# Design review: a nanobody against an ArsR-type helix-turn-helix protein

The starting design is a 122-residue nanobody that sits against its target, an HTH arsR-type domain-containing protein, using all three CDRs and part of its framework. No binding measurements enter this review; every structure and outcome is a prediction.

Target sequence: MWPMSFEIPDREEIDLSLVLHALSDPQRRGIVAELALSEEPRPCGSFAPEITKSTRTHHFRVLREAGLVEQWKEGTSKMSRLRRDDIDARFPGLLDSVLAAPVVI

Starting design: QVQLQESGGGLVQPGGSLRLSCAASGFTFSALAMYWVRQAPEKGLEWVSTISKDGGSTYYKDSVKGRFTVSRDNAKNTLYLQMNSLKPEDAAQYYCARFEVDTETMRYHIYRGQGTQVTVSS

Computed backbone of the complex, before any changes:
Amino acid sequence: MWPMSFEIPDREEIDLSLVLHALSDPQRRGIVAELALSEEPRPCGSFAPEITKSTRTHHFRVLREAGLVEQWKEGTSKMSRLRRDDIDARFPGLLDSVLAAPVVI
Amino acid sequence: QVQLQESGGGLVQPGGSLRLSCAASGFTFSALAMYWVRQAPEKGLEWVSTISKDGGSTYYKDSVKGRFTVSRDNAKNTLYLQMNSLKPEDAAQYYCARFEVDTETMRYHIYRGQGTQVTVSS
């Protein structure tokens, strides 16, 4: 079990208010939507590469501290994965509702 | 109007190769990262590859690393995916895509074309 100051909460510690705050930003919703396309880990640079590295780092920190994303290093790359099972277990239907919002054009 | 048009799919044997192309128009192609995604029958969209706006960084799904190469020609507004050593599990409709937030609706938009079919069979 990790406290909120360590990067990733346990499933039971995931807080709804932090999740909703993390998902209030459209770019963070976009990152979550991209992660949901594949459950395989992806390097952080593969997400929204148009934004600055510092902004991307901030977004991933907010997502990670809310319990939506887990991250680790593989070589020089920071890998990211959606904690889909944990969020679905804590808040059934929440991610499906948020991710149903994307418009495919 | 944003338009993306994929081409180059077809039927190949396992171990074969295909080169996909995506012609882009209606936006400043060179200002945006581009993506390849795919969809097998009765499955969701699956991320395959990302390429940065200048082509300097490329990223791949683990199962295609070493076999697929994404590239772009910004002068021709064209995205490419070279697919080598194709396997039956690579069979899918392939789409080039861009992702953005629509500032009017605050929704995340996925722009893609109609796709091009890749079929791998013996």
């Amino acid at each position: 079990m990790w406290p909120m100051s360590f990067e990733i909460p346990d499933r039971e510690e995931i807080d709804l208010s932090l999740v909703l705050h993390a998902l209030s930003d459209p770019q963070r919703r976009g990152i979550v939507a991209e992660l949901a396309l594949s459950e395989e880990p992806r390097p952080c640079g593969s997400f929204a590469p148009e934004i600055t590295k510092s902004t991307r780092t901030h977004h991933f920190r907010v997502l990670r501290e809310a319990g939506l994303v887990e991250q680790w290093k593989e070589g020089t790359s920071k890998m990211s994965r959606l904690r889909r099972d944990d969020i679905d277990a804590r808040f059934p239907g929440l991610l499906d509702s948020v991710l149903a919002a994307p418009v495919v054009i | 109007q944003v338009q993306l048009q994929e081409s180059g799919g077809g039927l190949v044997q396992p171990g074969g190769s295909l080169r996909l192309s995506c012609a882009a128009s209606g936006f400043t192609f060179s200002a945006l990262a581009m993506y390849w995604v795919r969809q097998a029958p009765e499955k969701g969209l699956e991320w395959v590859s990302t390429i940065s706006k200048d082509g300097g960084s490329t990223y791949y799904k683990d199962s295609v690393k070493g076999r697929f190469t994404v590239s772009r020609d910004n002068a021709k507004n064209t995205l490419y995916l070279q697919m080598n050593s194709l396997k039956p599990e690579d069979a899918a409709q392939y789409y080039c895509a861009r992702f953005e937030v629509d500032t009017e609706t605050m929704r995340y938009h996925i722009y893609r074309g109609q796709g091009t079919q890749v079929t791998v069979s013996s």

Numbering is sequential along each chain and follows no antibody scheme. In the binder's CDR3, Phe99, Val101, Met106 and Tyr108 lie along the target helix spanning Pro26 to Leu37, while Ile110 and Arg112 pair through their backbones with the target's C-terminal strand, Val103 to Ile105. Binder Ala33, Tyr35, Trp47, Thr50 and Tyr59 cover the target stretch from Arg42 to Pro49, and binder Lys61 forms a salt bridge with target Glu40.

## The helix face and its flanks

The first variant makes the replacement Tyr108Arg in the starting design, which is the initial running best. This tyrosine rests against target Gly30, Ala33 and Glu34 and hydrogen-bonds to the glutamate. Carrying Tyr108Arg, the modelled complex appears less stable than the running best. No reliable pose emerges, but a charged group may be hard to accommodate against the small, nonpolar helix residues.

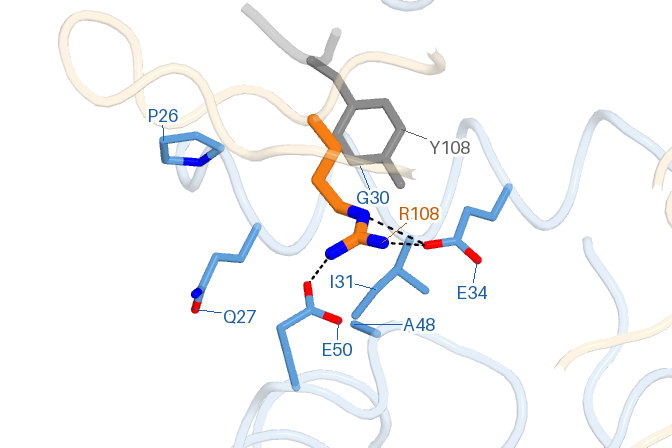
Tyr108Arg, with the old side chain in gray, the new one in orange and target residues, including Gly30 and Glu34, in blue. Each close-up shows one of several predicted models, with close polar atoms joined by dashes; the discussion ignores those that don't recur across predictions.

The next variant combines Tyr35Leu and Tyr59Arg. In CDR1, Tyr35 touches target Glu34 and hydrogen-bonds to the backbone of target Ala48; in CDR2, Tyr59 lies over target Pro43, Gly45 and Ser46. This binder is predicted to underperform the running best. Its placement is uncertain, and the effects of losing the two rings cannot be separated.

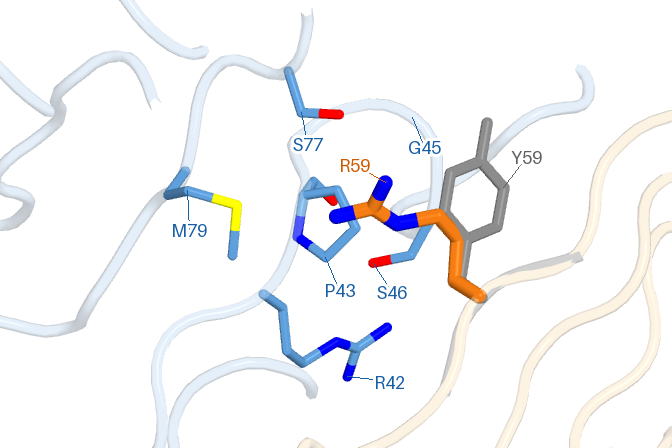
Tyr59Arg near target Pro43, Gly45 and Ser46, with the variant laid onto the earlier design's pose.

Tyr108Leu returns to the tyrosine facing target Gly30, Ala33 and Glu34. Applied to this binder, it is predicted to be neutral. Leucine keeps the contact with target Ala33 and gains a backbone hydrogen bond to target Val103, while several contacts shift elsewhere. Taken with the arginine result, this suggests that hydrophobic character matters more here than the tyrosine's hydrogen bond.

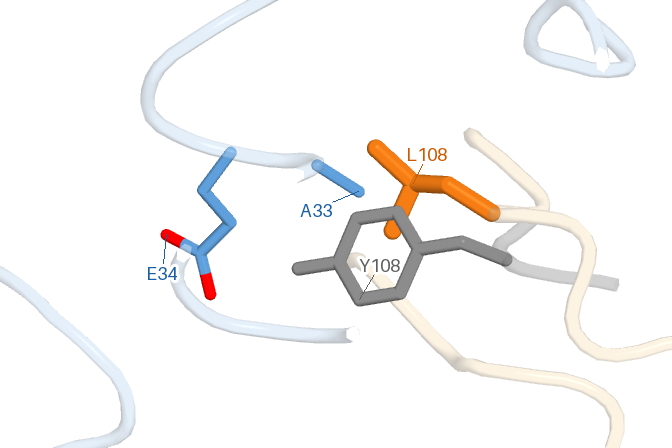
Tyr108Leu beside target Ala33 and Glu34, with the old binder laid onto the new pose.

Arg107Leu changes a CDR3 residue that leans on target Ala101. With it introduced, predicted affinity holds steady. Leucine finds no lasting partner, and binder Tyr35 loses its bond to target Ala48, so the arginine's contact probably contributes little.

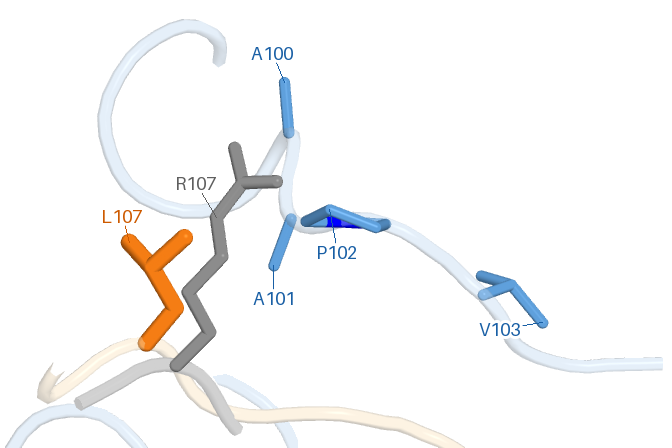
Arg107Leu alongside target Ala100 to Val103.

His109Ile replaces a CDR3 histidine touching target Val103. In the models, the change appears neutral. Isoleucine reaches both Val103 and Ile105 of the target strand, but this added nonpolar contact brings no evident gain.

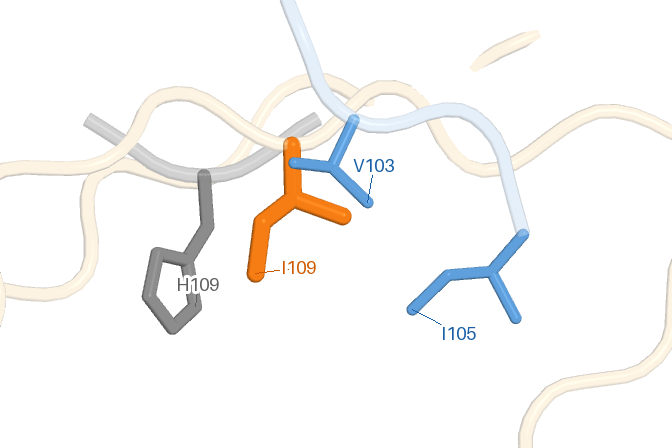
His109Ile with target Val103 and Ile105.

Tyr59Leu exchanges the ring over target Pro43, Gly45 and Ser46 for a branched aliphatic side chain. The computed complex appears less stable than the running best. No dependable pose results; a flat ring plausibly fits this proline and glycine surface in a way that leucine cannot.

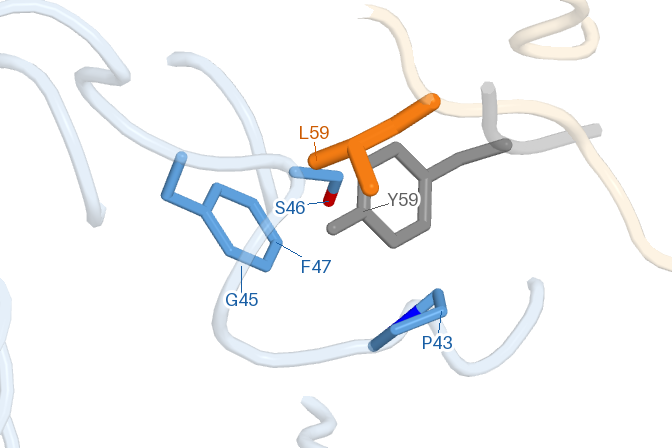
Tyr59Leu facing target Pro43, Gly45, Ser46 and Phe47.

Tyr59Arg is next paired with His109Trp, altering both that ring and the histidine against target Val103. The binder is expected to underperform the running best. Its position is unresolved. Losing Tyr59 would fit the earlier results, although the tryptophan may contribute.

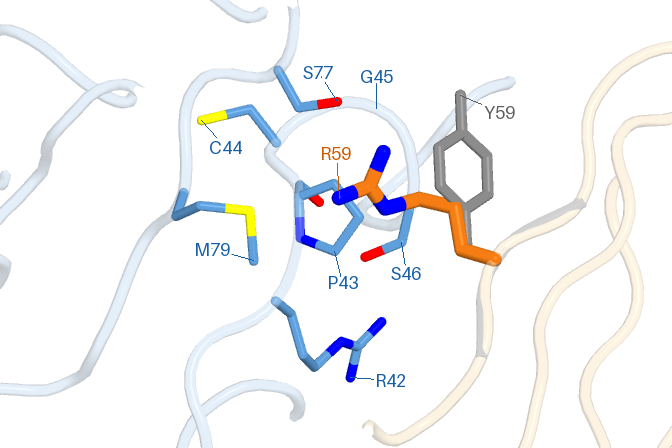
Tyr59Arg near target Arg42 to Ser46, with the variant superimposed on the earlier design's pose.

Another variant joins Thr50Val with His109Tyr. In CDR2, Thr50 touches target Ser46 and Pro49 and hydrogen-bonds to the serine's backbone; binder His109 meets target Val103. The pair is predicted to be neutral for binding. Valine, similar in shape to threonine, keeps the packing without the hydrogen bond, and Tyr109 makes no persistent contact. Binder Tyr35 and Tyr108 also lose hydrogen bonds, suggesting that these polar links are dispensable here. The starting design remains the running best.

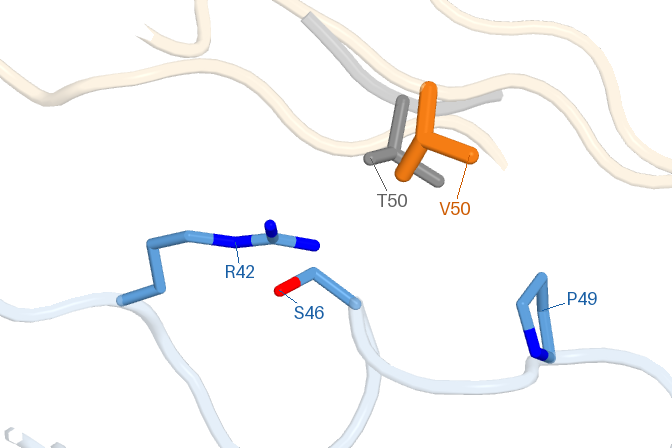
Thr50Val with target Arg42, Ser46 and Pro49.

## The acidic rim and the start of the helix

Leu32Ser changes a CDR1 residue that has no regular contact with the target. With it introduced, predicted affinity rises sharply, and this variant becomes the running best. Serine only grazes target Glu50, but binder Trp47 gains a backbone hydrogen bond with target Leu37, and binder Val101 reaches target Gln27. The serine's own contact hardly explains so large an effect; removing the leucine may let the binder seat more closely.

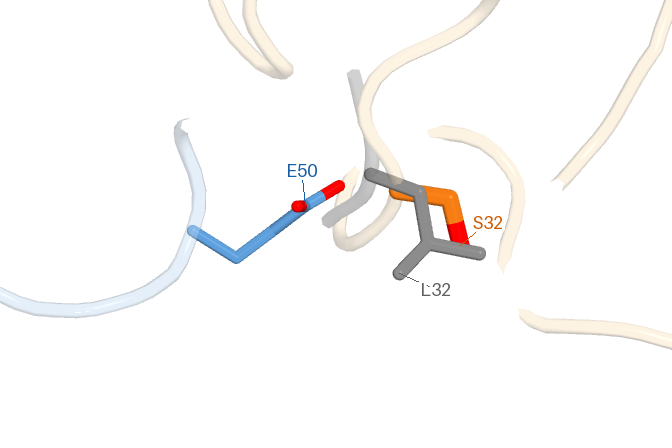
Leu32Ser near target Glu50.

On that background come Phe99Arg and His109Trp. The phenylalanine lies against target Glu34 and Leu37, and the histidine beside the target strand. Together, the replacements appear to compromise modelled binding. Arginine forms salt bridges with target Glu34 and Glu50 but leaves Leu37, tryptophan meets target Pro102, and binder Tyr108 loses a backbone bond to target Val103. The new charge pairs may not repay the lost nonpolar packing, though neither replacement is isolated.

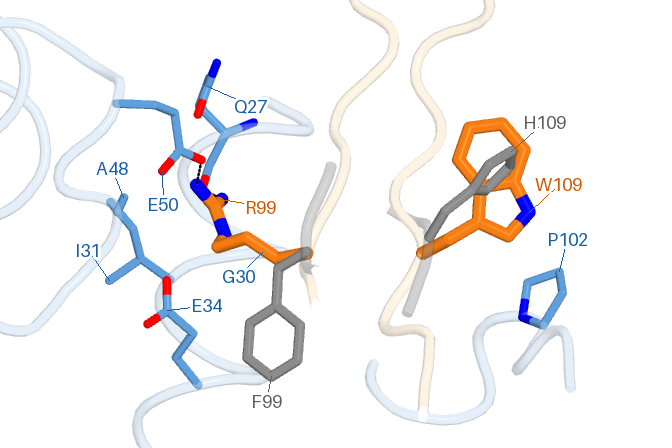
Phe99Arg and His109Trp among target residues including Gln27, Glu34, Glu50 and Pro102.

Thr103Tyr enlarges a CDR3 residue that has no stable partner on the target. Carrying it, the complex is predicted to be more stable, and it joins Ser32 in the running best. Tyrosine lies against target Asp25 and Pro26 and hydrogen-bonds to the aspartate. Its length probably extends the interface to a patch beyond the threonine's reach.

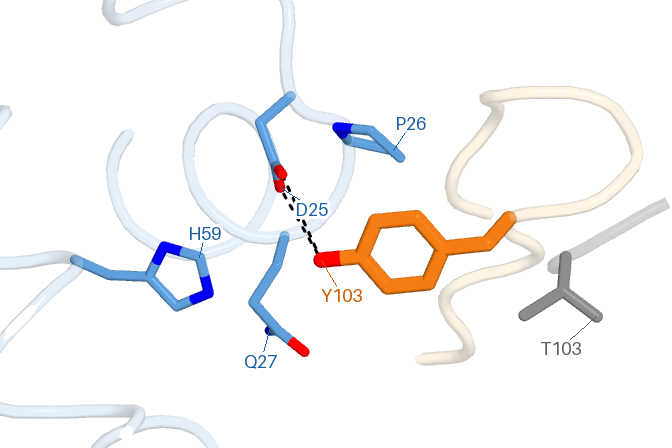
Thr103Tyr with target Asp25, Pro26, Gln27 and His59.

## The terminal strand, the helix and the proline-bearing loops

Tyr103Ala and Ile110Glu are tried together. Binder Tyr103 holds target Asp25 and Pro26; binder Ile110 touches target Pro102 and Val104 and pairs with the backbone of target Val103 and Ile105. This binder is predicted to fall far short of the running best. No trustworthy pose is found. Removing the ring and placing a charge against a nonpolar strand could both be costly.

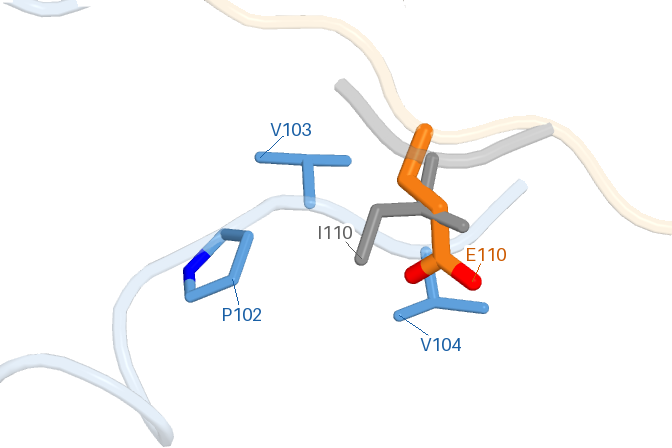
Ile110Glu by target Pro102, Val103 and Val104, with the variant laid onto the earlier design's pose.

Ala33Arg with Tyr103Lys puts long, positive side chains where CDR1 meets target Pro49 and CDR3 meets target Asp25 and Pro26. The combination is predicted to be strongly detrimental. The models cannot place this binder reliably, despite acidic target residues near both sites. Crowding by the arginine and loss of the tyrosine are both plausible causes.

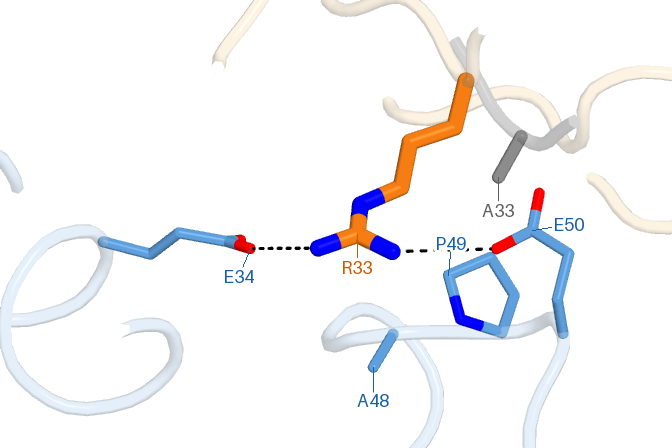
Ala33Arg among target Glu34, Ala48, Pro49 and Glu50.

Val101Tyr enlarges the CDR3 valine that sits against target Pro26 and Gln27. With it introduced, computed affinity falls steeply. Tyrosine retains target Pro26 and hydrogen-bonds to target Arg29, but binder Trp47 parts from target Leu37 and binder Tyr35 loses its bond to target Ala48. The extra bulk may lever the binder out of position.

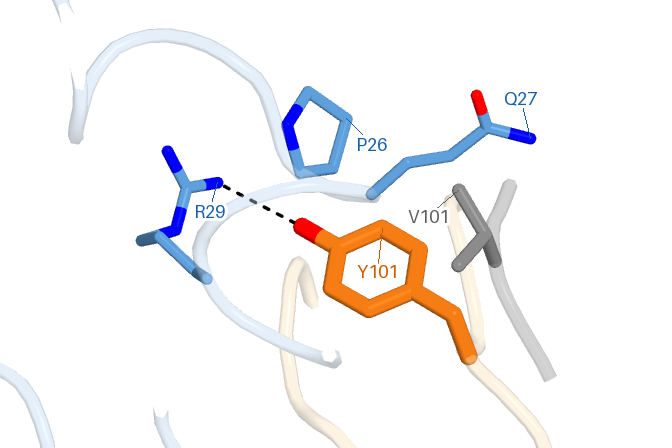
Val101Tyr with target Pro26, Gln27 and Arg29.

Ile110Tyr puts a ring at the strand-pairing position beside target Pro102 and Val104. In the models, it appears to compromise binding severely. Tyrosine contacts target Leu37 instead, and both it and binder Arg112 lack the earlier backbone bonds to the strand. A compact, beta-branched side chain probably helps keep the strands together.

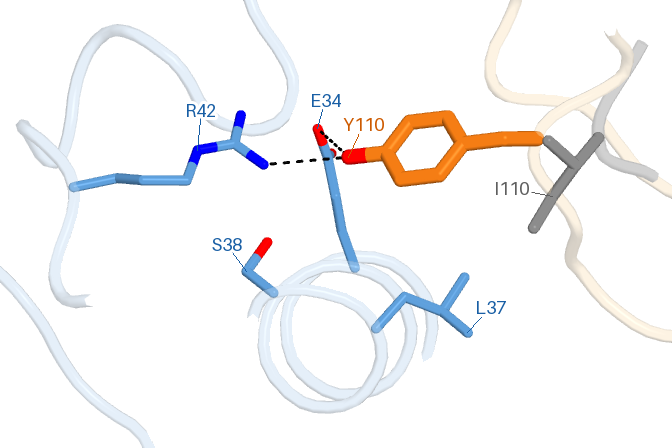
Ile110Tyr near target Glu34, Leu37, Ser38 and Arg42, with the old binder laid onto the new pose.

Ala33Gly and His109Ile change the binder residues touching target Pro49 and Val103, respectively. Carrying both, the modelled complex appears more stable, and this variant becomes the running best. Glycine only brushes target Pro49 and Glu50, binder Tyr35 now reaches that proline, and isoleucine lies against target Ile105. Removing the methyl group may make room for Tyr35. His109Ile alone appears neutral, but on an earlier background, so the gain belongs to the pair.

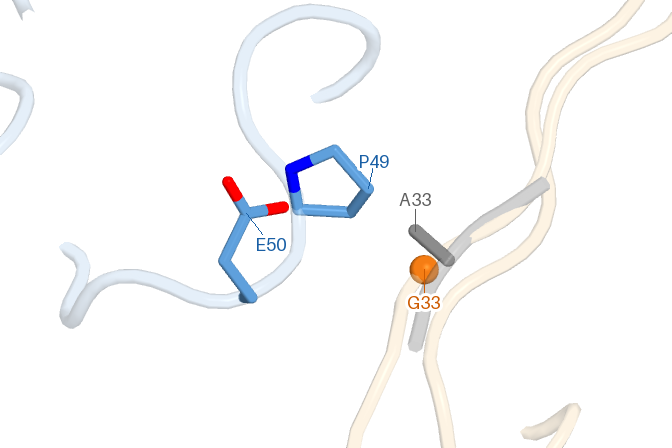
Ala33Gly beside target Pro49 and Glu50.

Tyr59Gln offers a polar, flexible side chain in place of the ring over target Pro43, Gly45 and Ser46. The binder is predicted to underperform the running best by a wide margin. Glutamine touches the same residues, so the contacts alone do not explain the loss. As with leucine and arginine, the missing feature may be a broad aromatic face.

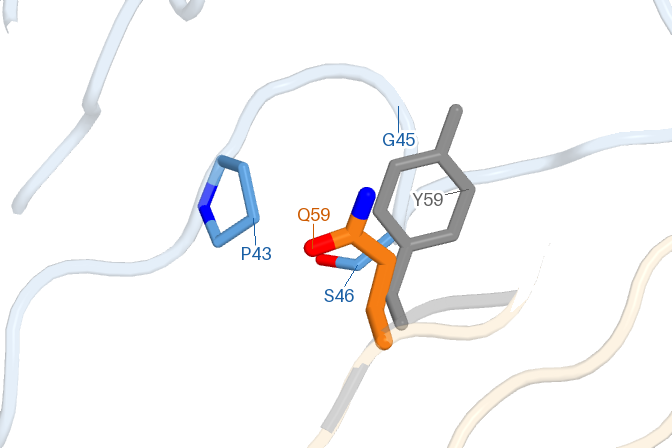
Tyr59Gln with target Pro43, Gly45 and Ser46.

Tyr111Phe removes the hydroxyl from a CDR3 ring resting against target Ile105. It is predicted to be neutral for binding and is not carried forward. Phenylalanine keeps the contact, which suggests that the ring is sufficient.

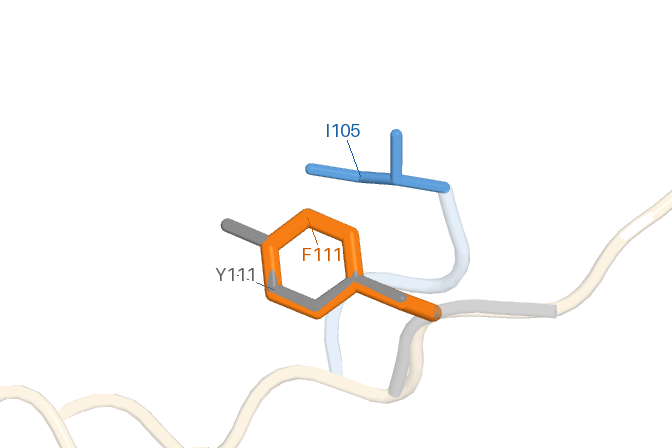
Tyr111Phe next to target Ile105.

## The interface as a whole

The best design overall carries Leu32Ser, Ala33Gly, Thr103Tyr and His109Ile. It is predicted to bind far better than the start, with a confidently modelled interface.

Final design: QVQLQESGGGLVQPGGSLRLSCAASGFTFSASGMYWVRQAPEKGLEWVSTISKDGGSTYYKDSVKGRFTVSRDNAKNTLYLQMNSLKPEDAAQYYCARFEVDYETMRYIIYRGQGTQVTVSS

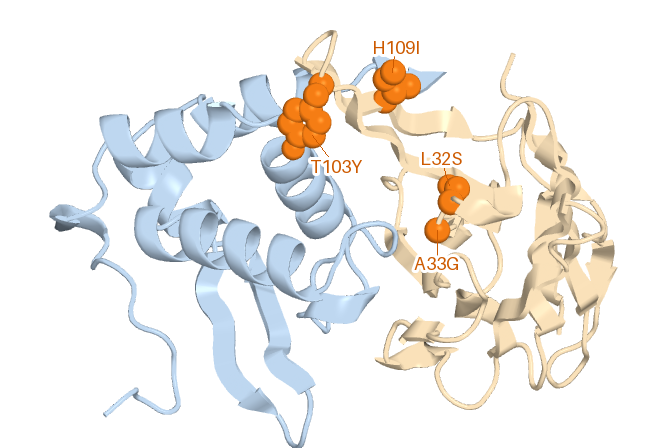
The whole final complex, with the target in pale blue, the binder in pale orange and side chains that differ from the start as orange spheres.

The predictions favor a binder that covers the target helix and grips both flanks. On one flank, they favor an aromatic Tyr59 over target Pro43, Gly45 and Ser46. On the other, they favor Ile110, with backbone pairing to the target's terminal strand. Along the helix, the preferred binder has a compact Val101, a Tyr103 that reaches target Asp25 and Pro26, tyrosine or leucine at 108, and probably a nonpolar Phe99. Small residues suit CDR1: serine at 32 and, in combination with Ile109, glycine at 33.

Binder positions 50, 107, 109 and 111 appear to tolerate some change. The predictions disfavor losing the ring at 59, adding aromatic bulk at 101 or 110, and putting charges in place of nonpolar contacts, even where acidic target residues lie within reach.